User: The target is a helix-turn-helix domain protein from Cyanobacteriota.

Target sequence: MVNMVKKKREVDAPESPLKVLRRKVQLTQEQLAKLLGVSTRAVQAWEGGEYQPSLTIPQIKALCRALNCSLEDLPDELGTPKRSPEEET

Starting nanobody, numbered sequentially along the chain: QVQLQESGGGLVQAGGSLRLSCAASGYDLSDSVVGWYRQAPGKEREFVAAILVTGLRTYADSVKGRFTISRDNAKNTVYLQMNSLKPEDTAVYYCAAFRWRSGTPYDYWGQGTQVTVSS

Modelled complex:
């Protein structure tokens, strides 16, 4: 049972968890990219579903620090889930 | 068990100031992503301001330069200082905290506090 009145977000095509957070606090893709130490193009590709984030350990630590969470608190997929990349089964 | 409580709303004349507070119980706001949102009658809820754990602050364009979000870790409280208030700032103001747990995003919301700006 989750805390208080709470519901898990539902989408027809799942949105990137990073995009949802970014929009909630009105970060630009550029600002999120700077926070994570990646290019703006990488953030665009993640949110557009082109491929999943490939983060280094320092980048994961930066994300966890910004969100004050453990690695176990992060979703397994940070980008937009779909049948990508094309090599996926 | 997680409860957010807004306070500091009220009636104020245009050009005036108010400071809203968001206090939490059962949850540590000092290490949380926290935002302020507002909803006027007949309109959709809109973003006002947010503060990330790193201290990065973001604001809606309509409030930049007039509103300041801040955090007081000792009191487990987040504030919204609202200056140069305008009638269009009239709304119910909500604070919200965001966290991820076991891969699931959670949003926690307060009940809201009314801000009314008279001309």
């Amino acid at each position: 049972m989750v805390n208080m009145v709470k519901k898990k977000r539902e989408v027809d095509a799942p949105e990137s968890p990073l995009k949802v957070l970014r929009r909630k606090v009105q970060l630009t893709q550029e600002q999120l990219a700077k926070l994570l130490g990646v290019s703006t193009r990488a953030v665009q590709a993640w949110e557009g579903g082109e491929y999943q984030p490939s983060l280094t350990i320092p980048q994961i630590k930066a994300l966890c620090r910004a969100l004050n969470c453990s690695l176990e608190d992060l979703p397994d997929e940070l980008g937009t889930p779909k049948r990508s990349p094309e090599e996926e089964t | 068990q997680v409860q957010l409580q807004e306070s500091g709303g009220g009636l104020v004349q245009a050009g005036g100031s108010l400071r809203l507070s968001c206090a939490a119980s059962g949850y540590d706001l000092s290490d949380s992503v926290v935002g302020w949102y507002r909803q006027a009658p007949g309109k959709e809820r809109e973003f006002v301001a947010a503060i990330l754990v790193t201290g990065l602050r973001t604001y809606a364009d309509s409030v930049k330069g007039r509103f300041t979000i801040s955090r007081d870790n000792a009191k487990n409280t987040v504030y919204l200082q609202m200056n140069s208030l305008k009638p269009e700032d009239t709304a119910v103001y909500y604070c919200a905290a965001f966290r991820w747990r076991s891969g699931t995003p959670y949003d926690y919301w307060g009940q809201g506090t009314q801000v009314t700006v008279s001309s």

Advisor: All structures and binding effects here are predicted by computation, not measured.

User: Does the binder attach better after changing its phenylalanine 98 to serine?

Advisor: No, it is predicted to attach less well, so the start remains the parent sequence. This CDR3 position loses an aromatic ring, but neither version has a reliable placement on the target to explain the result.

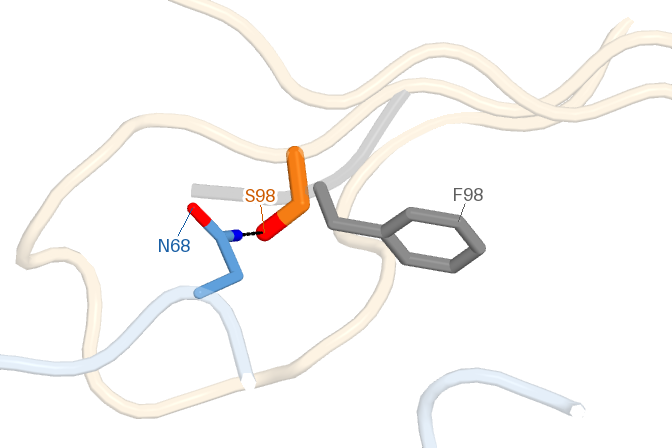
Phenylalanine 98 to serine near target Asn68, with the old binder overlaid on the new pose (old side chain gray, new orange, target blue). The close-ups each come from a single predicted structure, whose polar contacts are dashed; the text counts only contacts that most of the models share.

User: How does aspartate 28 to threonine look for binding?

Advisor: Unremarkable, with predicted binding about the same, and it is not kept. CDR1 sheds a negative charge, and the binder's position stays uncertain.

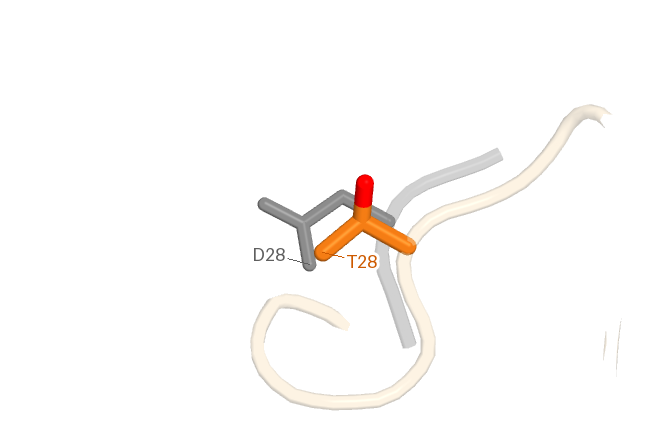
Aspartate 28 to threonine, with no target residue close enough to draw.

User: Does phenylalanine 98 to asparagine leave affinity intact?

Advisor: No, computed affinity drops. There are no trustworthy contacts to read, but two polar replacements faring worse suggest that the ring's bulk or hydrophobicity matters. Phe98 stays.

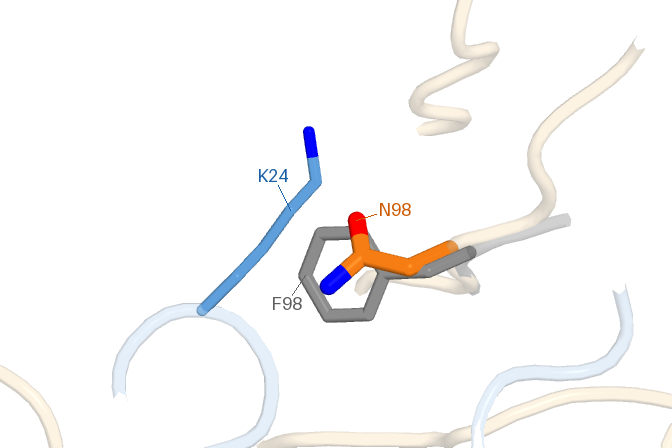
Phenylalanine 98 to asparagine near target Lys24, with the old binder overlaid on the new pose.

User: Is attachment better with serine 102 to arginine and tyrosine 108 to threonine?

Advisor: No, it is modelled about as before. CDR3 gains a positive charge and loses a ring without finding a clear docking position. Neither substitution carries forward.

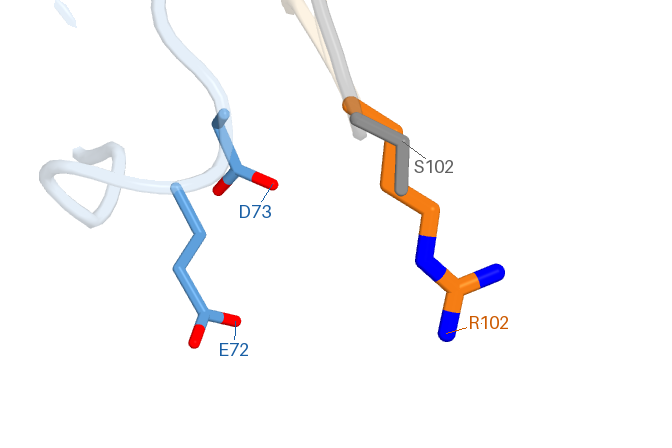
Serine 102 to arginine, with target Glu72 and Asp73.

User: How do tryptophan 100 to isoleucine and serine 102 to glycine look?

Advisor: Poor; predicted binding deteriorates, and both are dropped. CDR3 loses a large aromatic surface and may become more flexible, but the placement is too uncertain to show a cause.

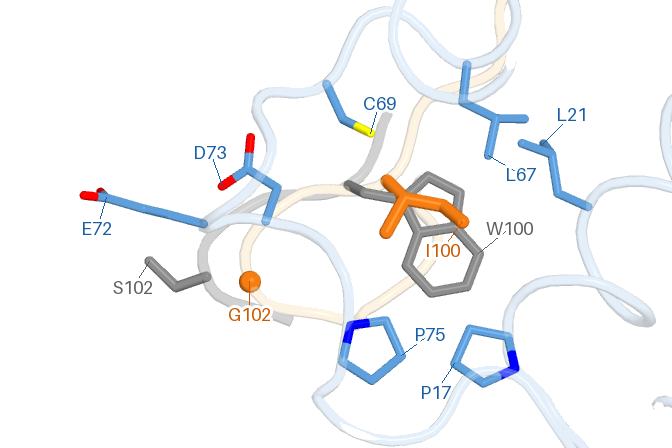
Tryptophan 100 to isoleucine and serine 102 to glycine, with target residues including Leu21, Leu67 and Asp73.

User: Does affinity hold with aspartate 31 to histidine, alanine 50 to tryptophan, tryptophan 100 to isoleucine and glycine 103 to phenylalanine?

Advisor: No, expected affinity falls, so the parent sequence stands. All three CDR loops change, and with no dependable pose the loss cannot be traced to any one substitution.

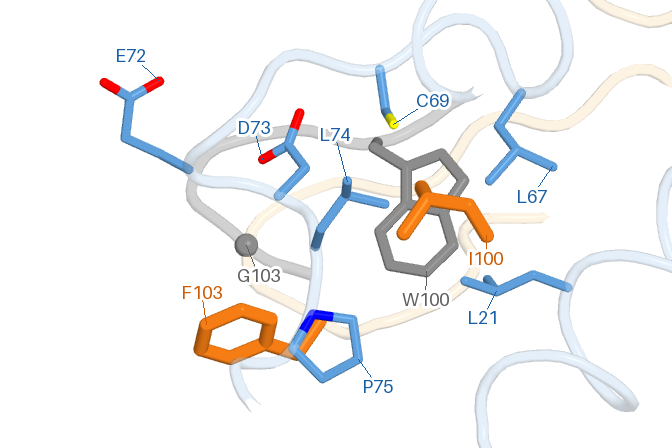
Tryptophan 100 to isoleucine and glycine 103 to phenylalanine near target Leu21, Leu67 and Asp73, with the old binder overlaid on the new pose.

User: Does tryptophan 100 to valine alone improve attachment?

Advisor: No, predicted attachment weakens, and Trp100 stays. Docking remains unresolved, though the result suggests that a small branched side chain cannot stand in for the large ring in this parent sequence.

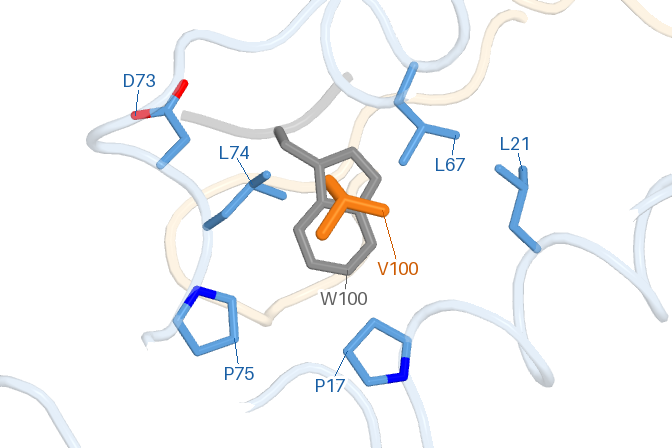
Tryptophan 100 to valine, with target residues including Pro17, Leu21 and Pro75.

User: How does threonine 54 to asparagine look?

Advisor: Promising: predicted binding improves, and this becomes the parent sequence. The binder now has a credible pose, with Asn54 in CDR2 resting against target Ala66. Asparagine tolerates turn conformations that threonine disfavors, which may help the loop settle, although there are no reliable earlier contacts to compare.

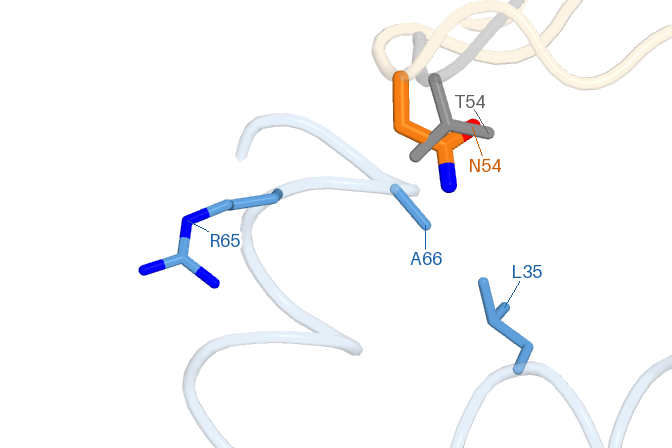
Threonine 54 to asparagine, with target Leu35, Arg65 and Ala66.

User: Do serine 32 to alanine and threonine 58 to asparagine leave affinity unchanged?

Advisor: No, computed affinity actually increases greatly, and both join the parent sequence. In CDR2, Thr58 hydrogen-bonds to the backbone of target Val25. Asn58 bonds to the backbones of both Val25 and Gln26 while still lying against target Leu27, so its longer amide seems to suit this spot where a helix gives way to a loop.

Binder Phe98 also gains contact with target Leu21, while binder Leu52 and Trp100 lose target Val25 and Leu78, respectively. Position 32 in CDR1 makes no lasting contact either way. That makes Asn58 the likelier contributor, but this step does not separate the two.

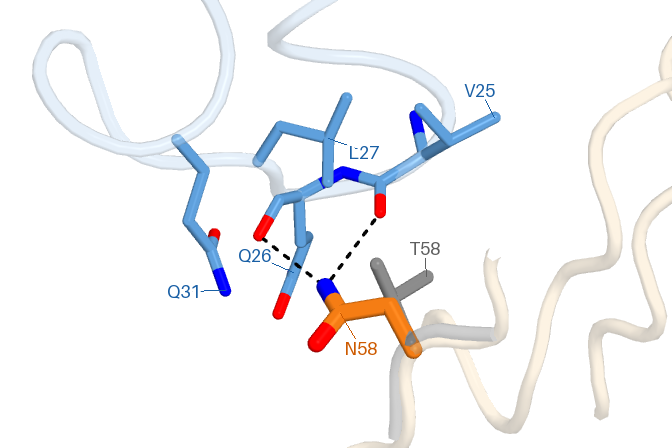
Threonine 58 to asparagine, with target Val25, Gln26, Leu27 and Gln31.

User: Does the binder attach better after valine 33 to proline?

Advisor: No, it is predicted to attach far less well, and Val33 stays. Either residue in this CDR1 position meets target Leu67, but binder Asn58 loses its packing with target Leu27, and binder Phe98 loses target Leu21. Proline restricts the backbone and lacks an amide hydrogen, so it may distort the surrounding binding surface.

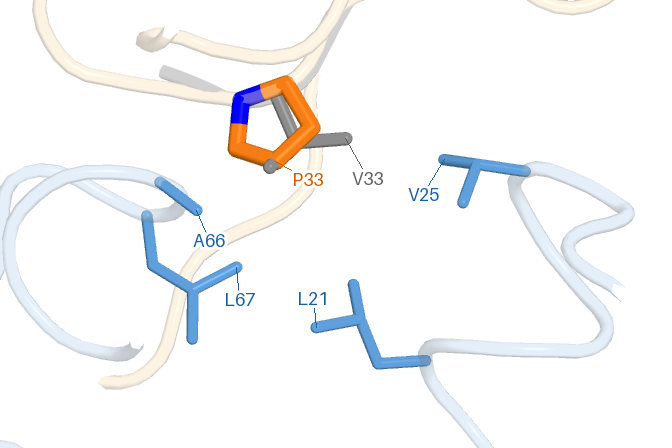
Valine 33 to proline, with target Leu21, Val25, Ala66 and Leu67.

User: How does valine 33 to proline look alongside serine 102 to glycine?

Advisor: Very poor; modelled binding deteriorates sharply, and neither is kept. In the parent sequence, Val33 touches target Leu67 and the Ser102 backbone hydrogen-bonds to target Asp73. The variant no longer docks convincingly. Proline alone already costs a great deal, so glycine's share is unclear.

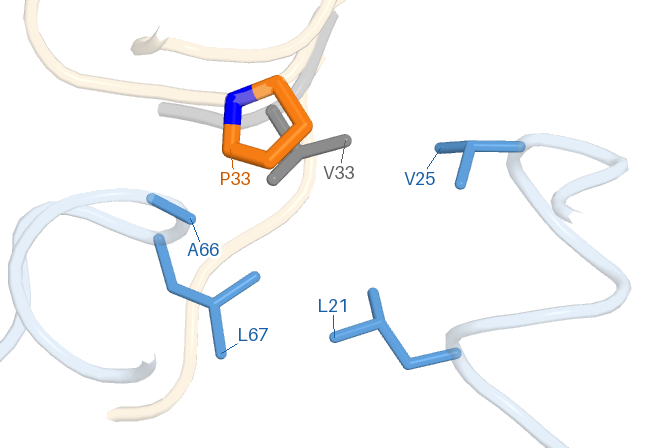
Valine 33 to proline in the paired substitution, with target Leu21, Val25, Ala66 and Leu67.

User: Is affinity intact after asparagine 54 to leucine and tryptophan 100 to leucine?

Advisor: No, predicted affinity drops steeply, and the parent sequence stands. Beforehand, Asn54 meets target Ala66, and Trp100 covers a hydrophobic target patch of Pro17, Leu21, Leu67, Leu74 and Pro75. Afterward, there is no reliable pose. Poorer coverage of that patch, a disturbed CDR2 turn, or both could be responsible.

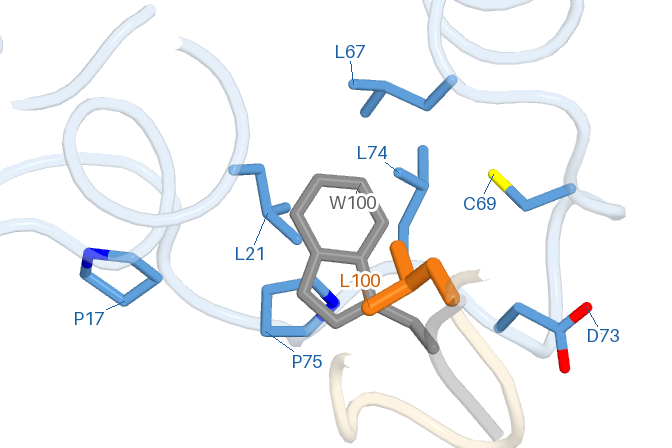
Tryptophan 100 to leucine, with target residues including Pro17, Leu21, Leu67 and Pro75.

User: Is attachment better with aspartate 31 to asparagine, valine 53 to glycine, tryptophan 100 to isoleucine and proline 105 to leucine?

Advisor: Yes, it is predicted to be better, and all four enter the parent sequence. In CDR3, Leu105 nestles against target Val20 and Leu21, whereas Pro105 has no steady partner. Ile100 only grazes the patch that tryptophan covers.

Asn31 gives up aspartate's hydrogen bond and packing with target Asn68 and merely brushes it. Gly53 in CDR2 loses valine's packing with target Ala66, Leu67 and Asn68 but keeps the backbone hydrogen bond to Ala66. Elsewhere, binder Leu52 gains target Val25 and Ala66, binder Phe98 gains Val25, and binder Asn58 loses target Leu27.

Added hydrophobic contact along the target's helices may outweigh the losses, though no single substitution can take the credit. Ile100 also appears in two losing steps, so it may simply be tolerated in this company.

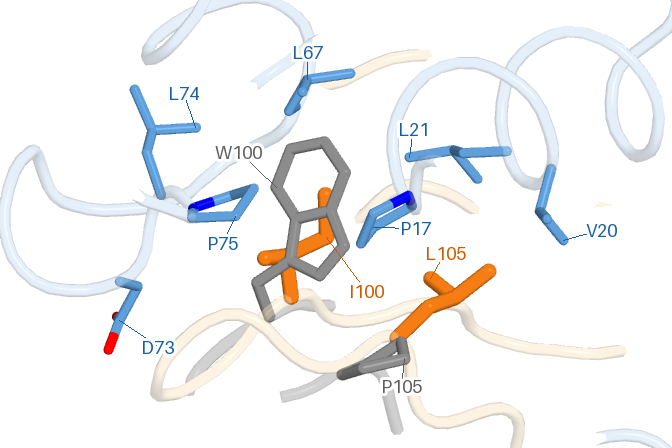
Tryptophan 100 to isoleucine and proline 105 to leucine, with target residues including Pro17, Val20, Leu21 and Leu67.

User: How do glycine 53 to serine, phenylalanine 98 to leucine, arginine 101 to tyrosine and leucine 105 to methionine look?

Advisor: Very poor; computed binding is far weaker, and all are discarded. The parent sequence sets Phe98 against target Leu21, Lys24 and Val25, and Leu105 against target Val20 and Leu21. Its Gly53 bonds to target Ala66, while its Arg101 skims target Asp73. The variant has no dependable placement. Reshaping two hydrophobic contacts on one helix is a plausible cause, but the four effects cannot be separated.

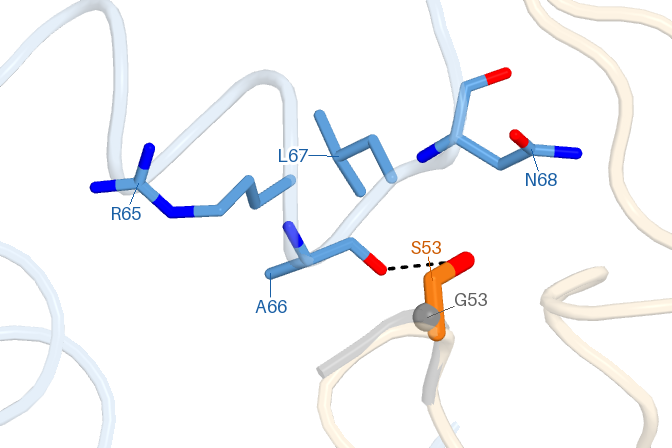
Glycine 53 to serine, with target Arg65, Ala66, Leu67 and Asn68.

User: Does arginine 101 to serine leave affinity intact?

Advisor: Yes, predicted affinity is essentially intact. Both residues only brush target Asp73, suggesting that this CDR3 charge adds little. The pose shifts and binder Tyr106 meets target Lys7, but with no clear gain, Arg101 stays.

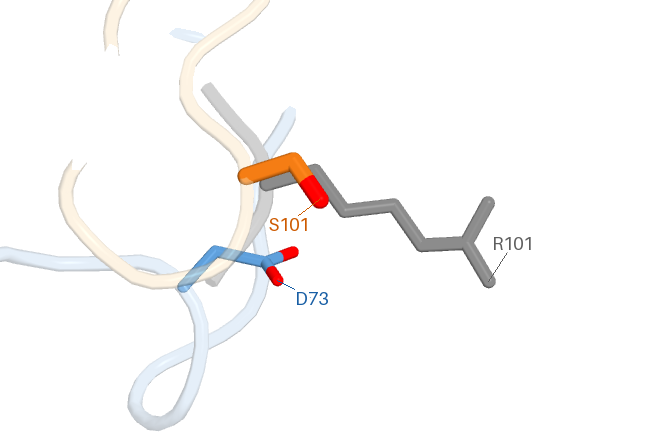
Arginine 101 to serine, with target Asp73.

User: Does the binder attach better after asparagine 31 to serine?

Advisor: No, it is expected to attach about as before, so Asn31 stays. Serine fits more closely against target Asn68, but contact with this loop residue seems to count for little.

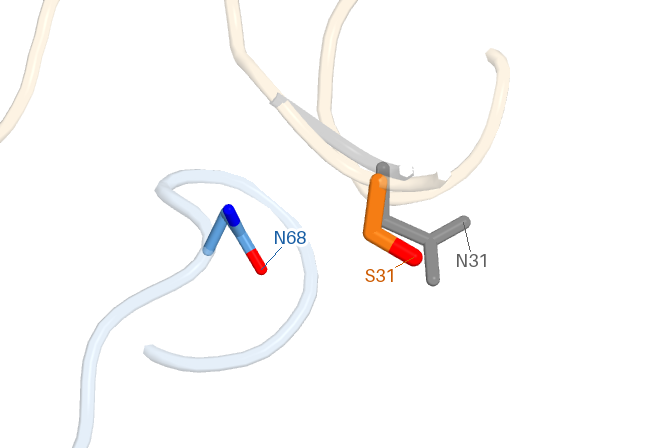
Asparagine 31 to serine, with target Asn68.

User: How does serine 30 to histidine look?

Advisor: Unremarkable, with modelled binding about the same, and it is not kept. Either CDR1 side chain makes only glancing contact with target Asn68, consistent with a position at the rim of the interface.

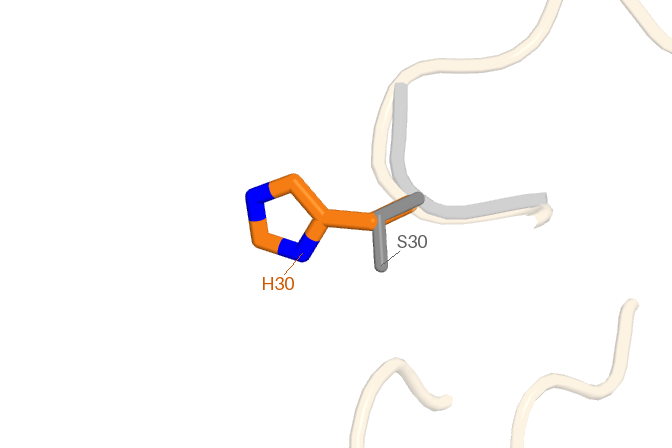
Serine 30 to histidine, with no target residue close enough to draw.

User: Does affinity hold with asparagine 54 to isoleucine and leucine 105 to aspartate?

Advisor: No, predicted affinity falls sharply, and neither carries forward. Ile54 lies against target Leu35, Arg65 and Ala66, and binder Asn58 regains target Leu27, but the backbone hydrogen bond from Asn54 to target Arg65 is gone. Asp105 scarcely reaches target Val20, giving up leucine's packing with Val20 and Leu21. A charge suits that nonpolar surface badly, and isoleucine may strain the CDR2 turn, so either could contribute.

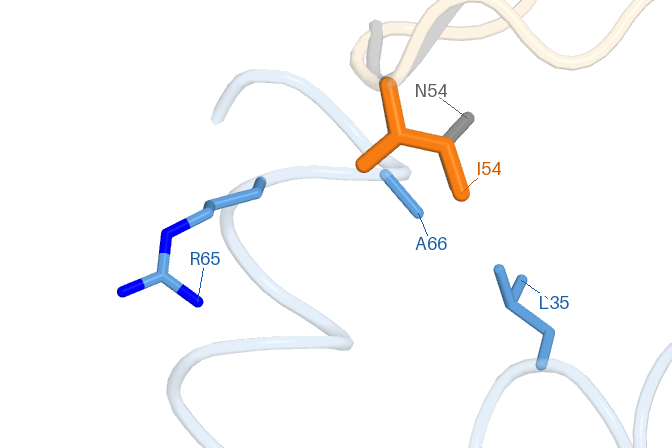
Asparagine 54 to isoleucine, with target Leu35, Arg65 and Ala66.

User: Which design is best overall?

Advisor: It is the current parent sequence, carrying Asn31, Ala32, Gly53, Asn54, Asn58, Ile100 and Leu105. It is predicted to bind far better than the start, with a confidently modelled interface.

Final sequence: QVQLQESGGGLVQAGGSLRLSCAASGYDLSNAVVGWYRQAPGKEREFVAAILGNGLRNYADSVKGRFTISRDNAKNTVYLQMNSLKPEDTAVYYCAAFRIRSGTLYDYWGQGTQVTVSS

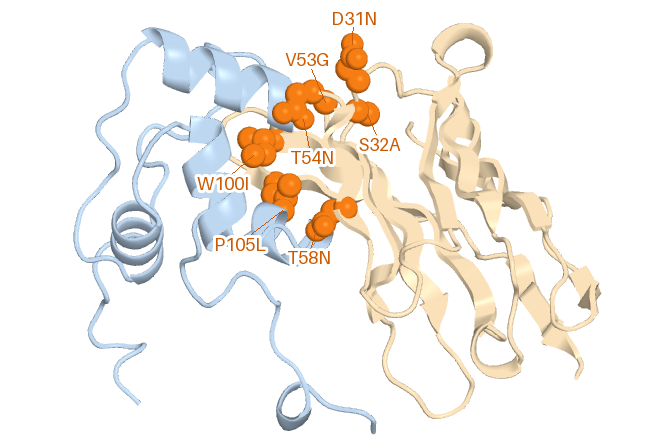
The whole final complex, with the target pale blue, the binder pale orange and side chains that differ from the start as orange spheres.

User: What does this target want from a binder?

Advisor: The predictions favor hydrophobic cover for its helices. Binder Phe98 and Leu105 together cover target Val20, Leu21, Lys24 and Val25. Binder Phe47, Ala50 and Leu52 gather around that same Val25, and binder Val33 meets target Leu67.

They also favor hydrogen bonds around this core. Binder Tyr37 and Asn58 supply polar side chains for the target backbone from Lys24 to Gln26. The backbones of binder Gly53 and Asn54, both suited to turns, pair with target Ala66 and Arg65, and those of binder Ser102 and Gly103 engage target Asp73.

Binder positions 30, 31 and 101 tolerate the single substitutions tried, while shrinking Trp100 comes out ahead only alongside other changes. The predictions argue against proline at 33 and small polar residues at 98 and, less certainly because they come in combinations, against leucine or isoleucine at 54 and a negative charge at 105.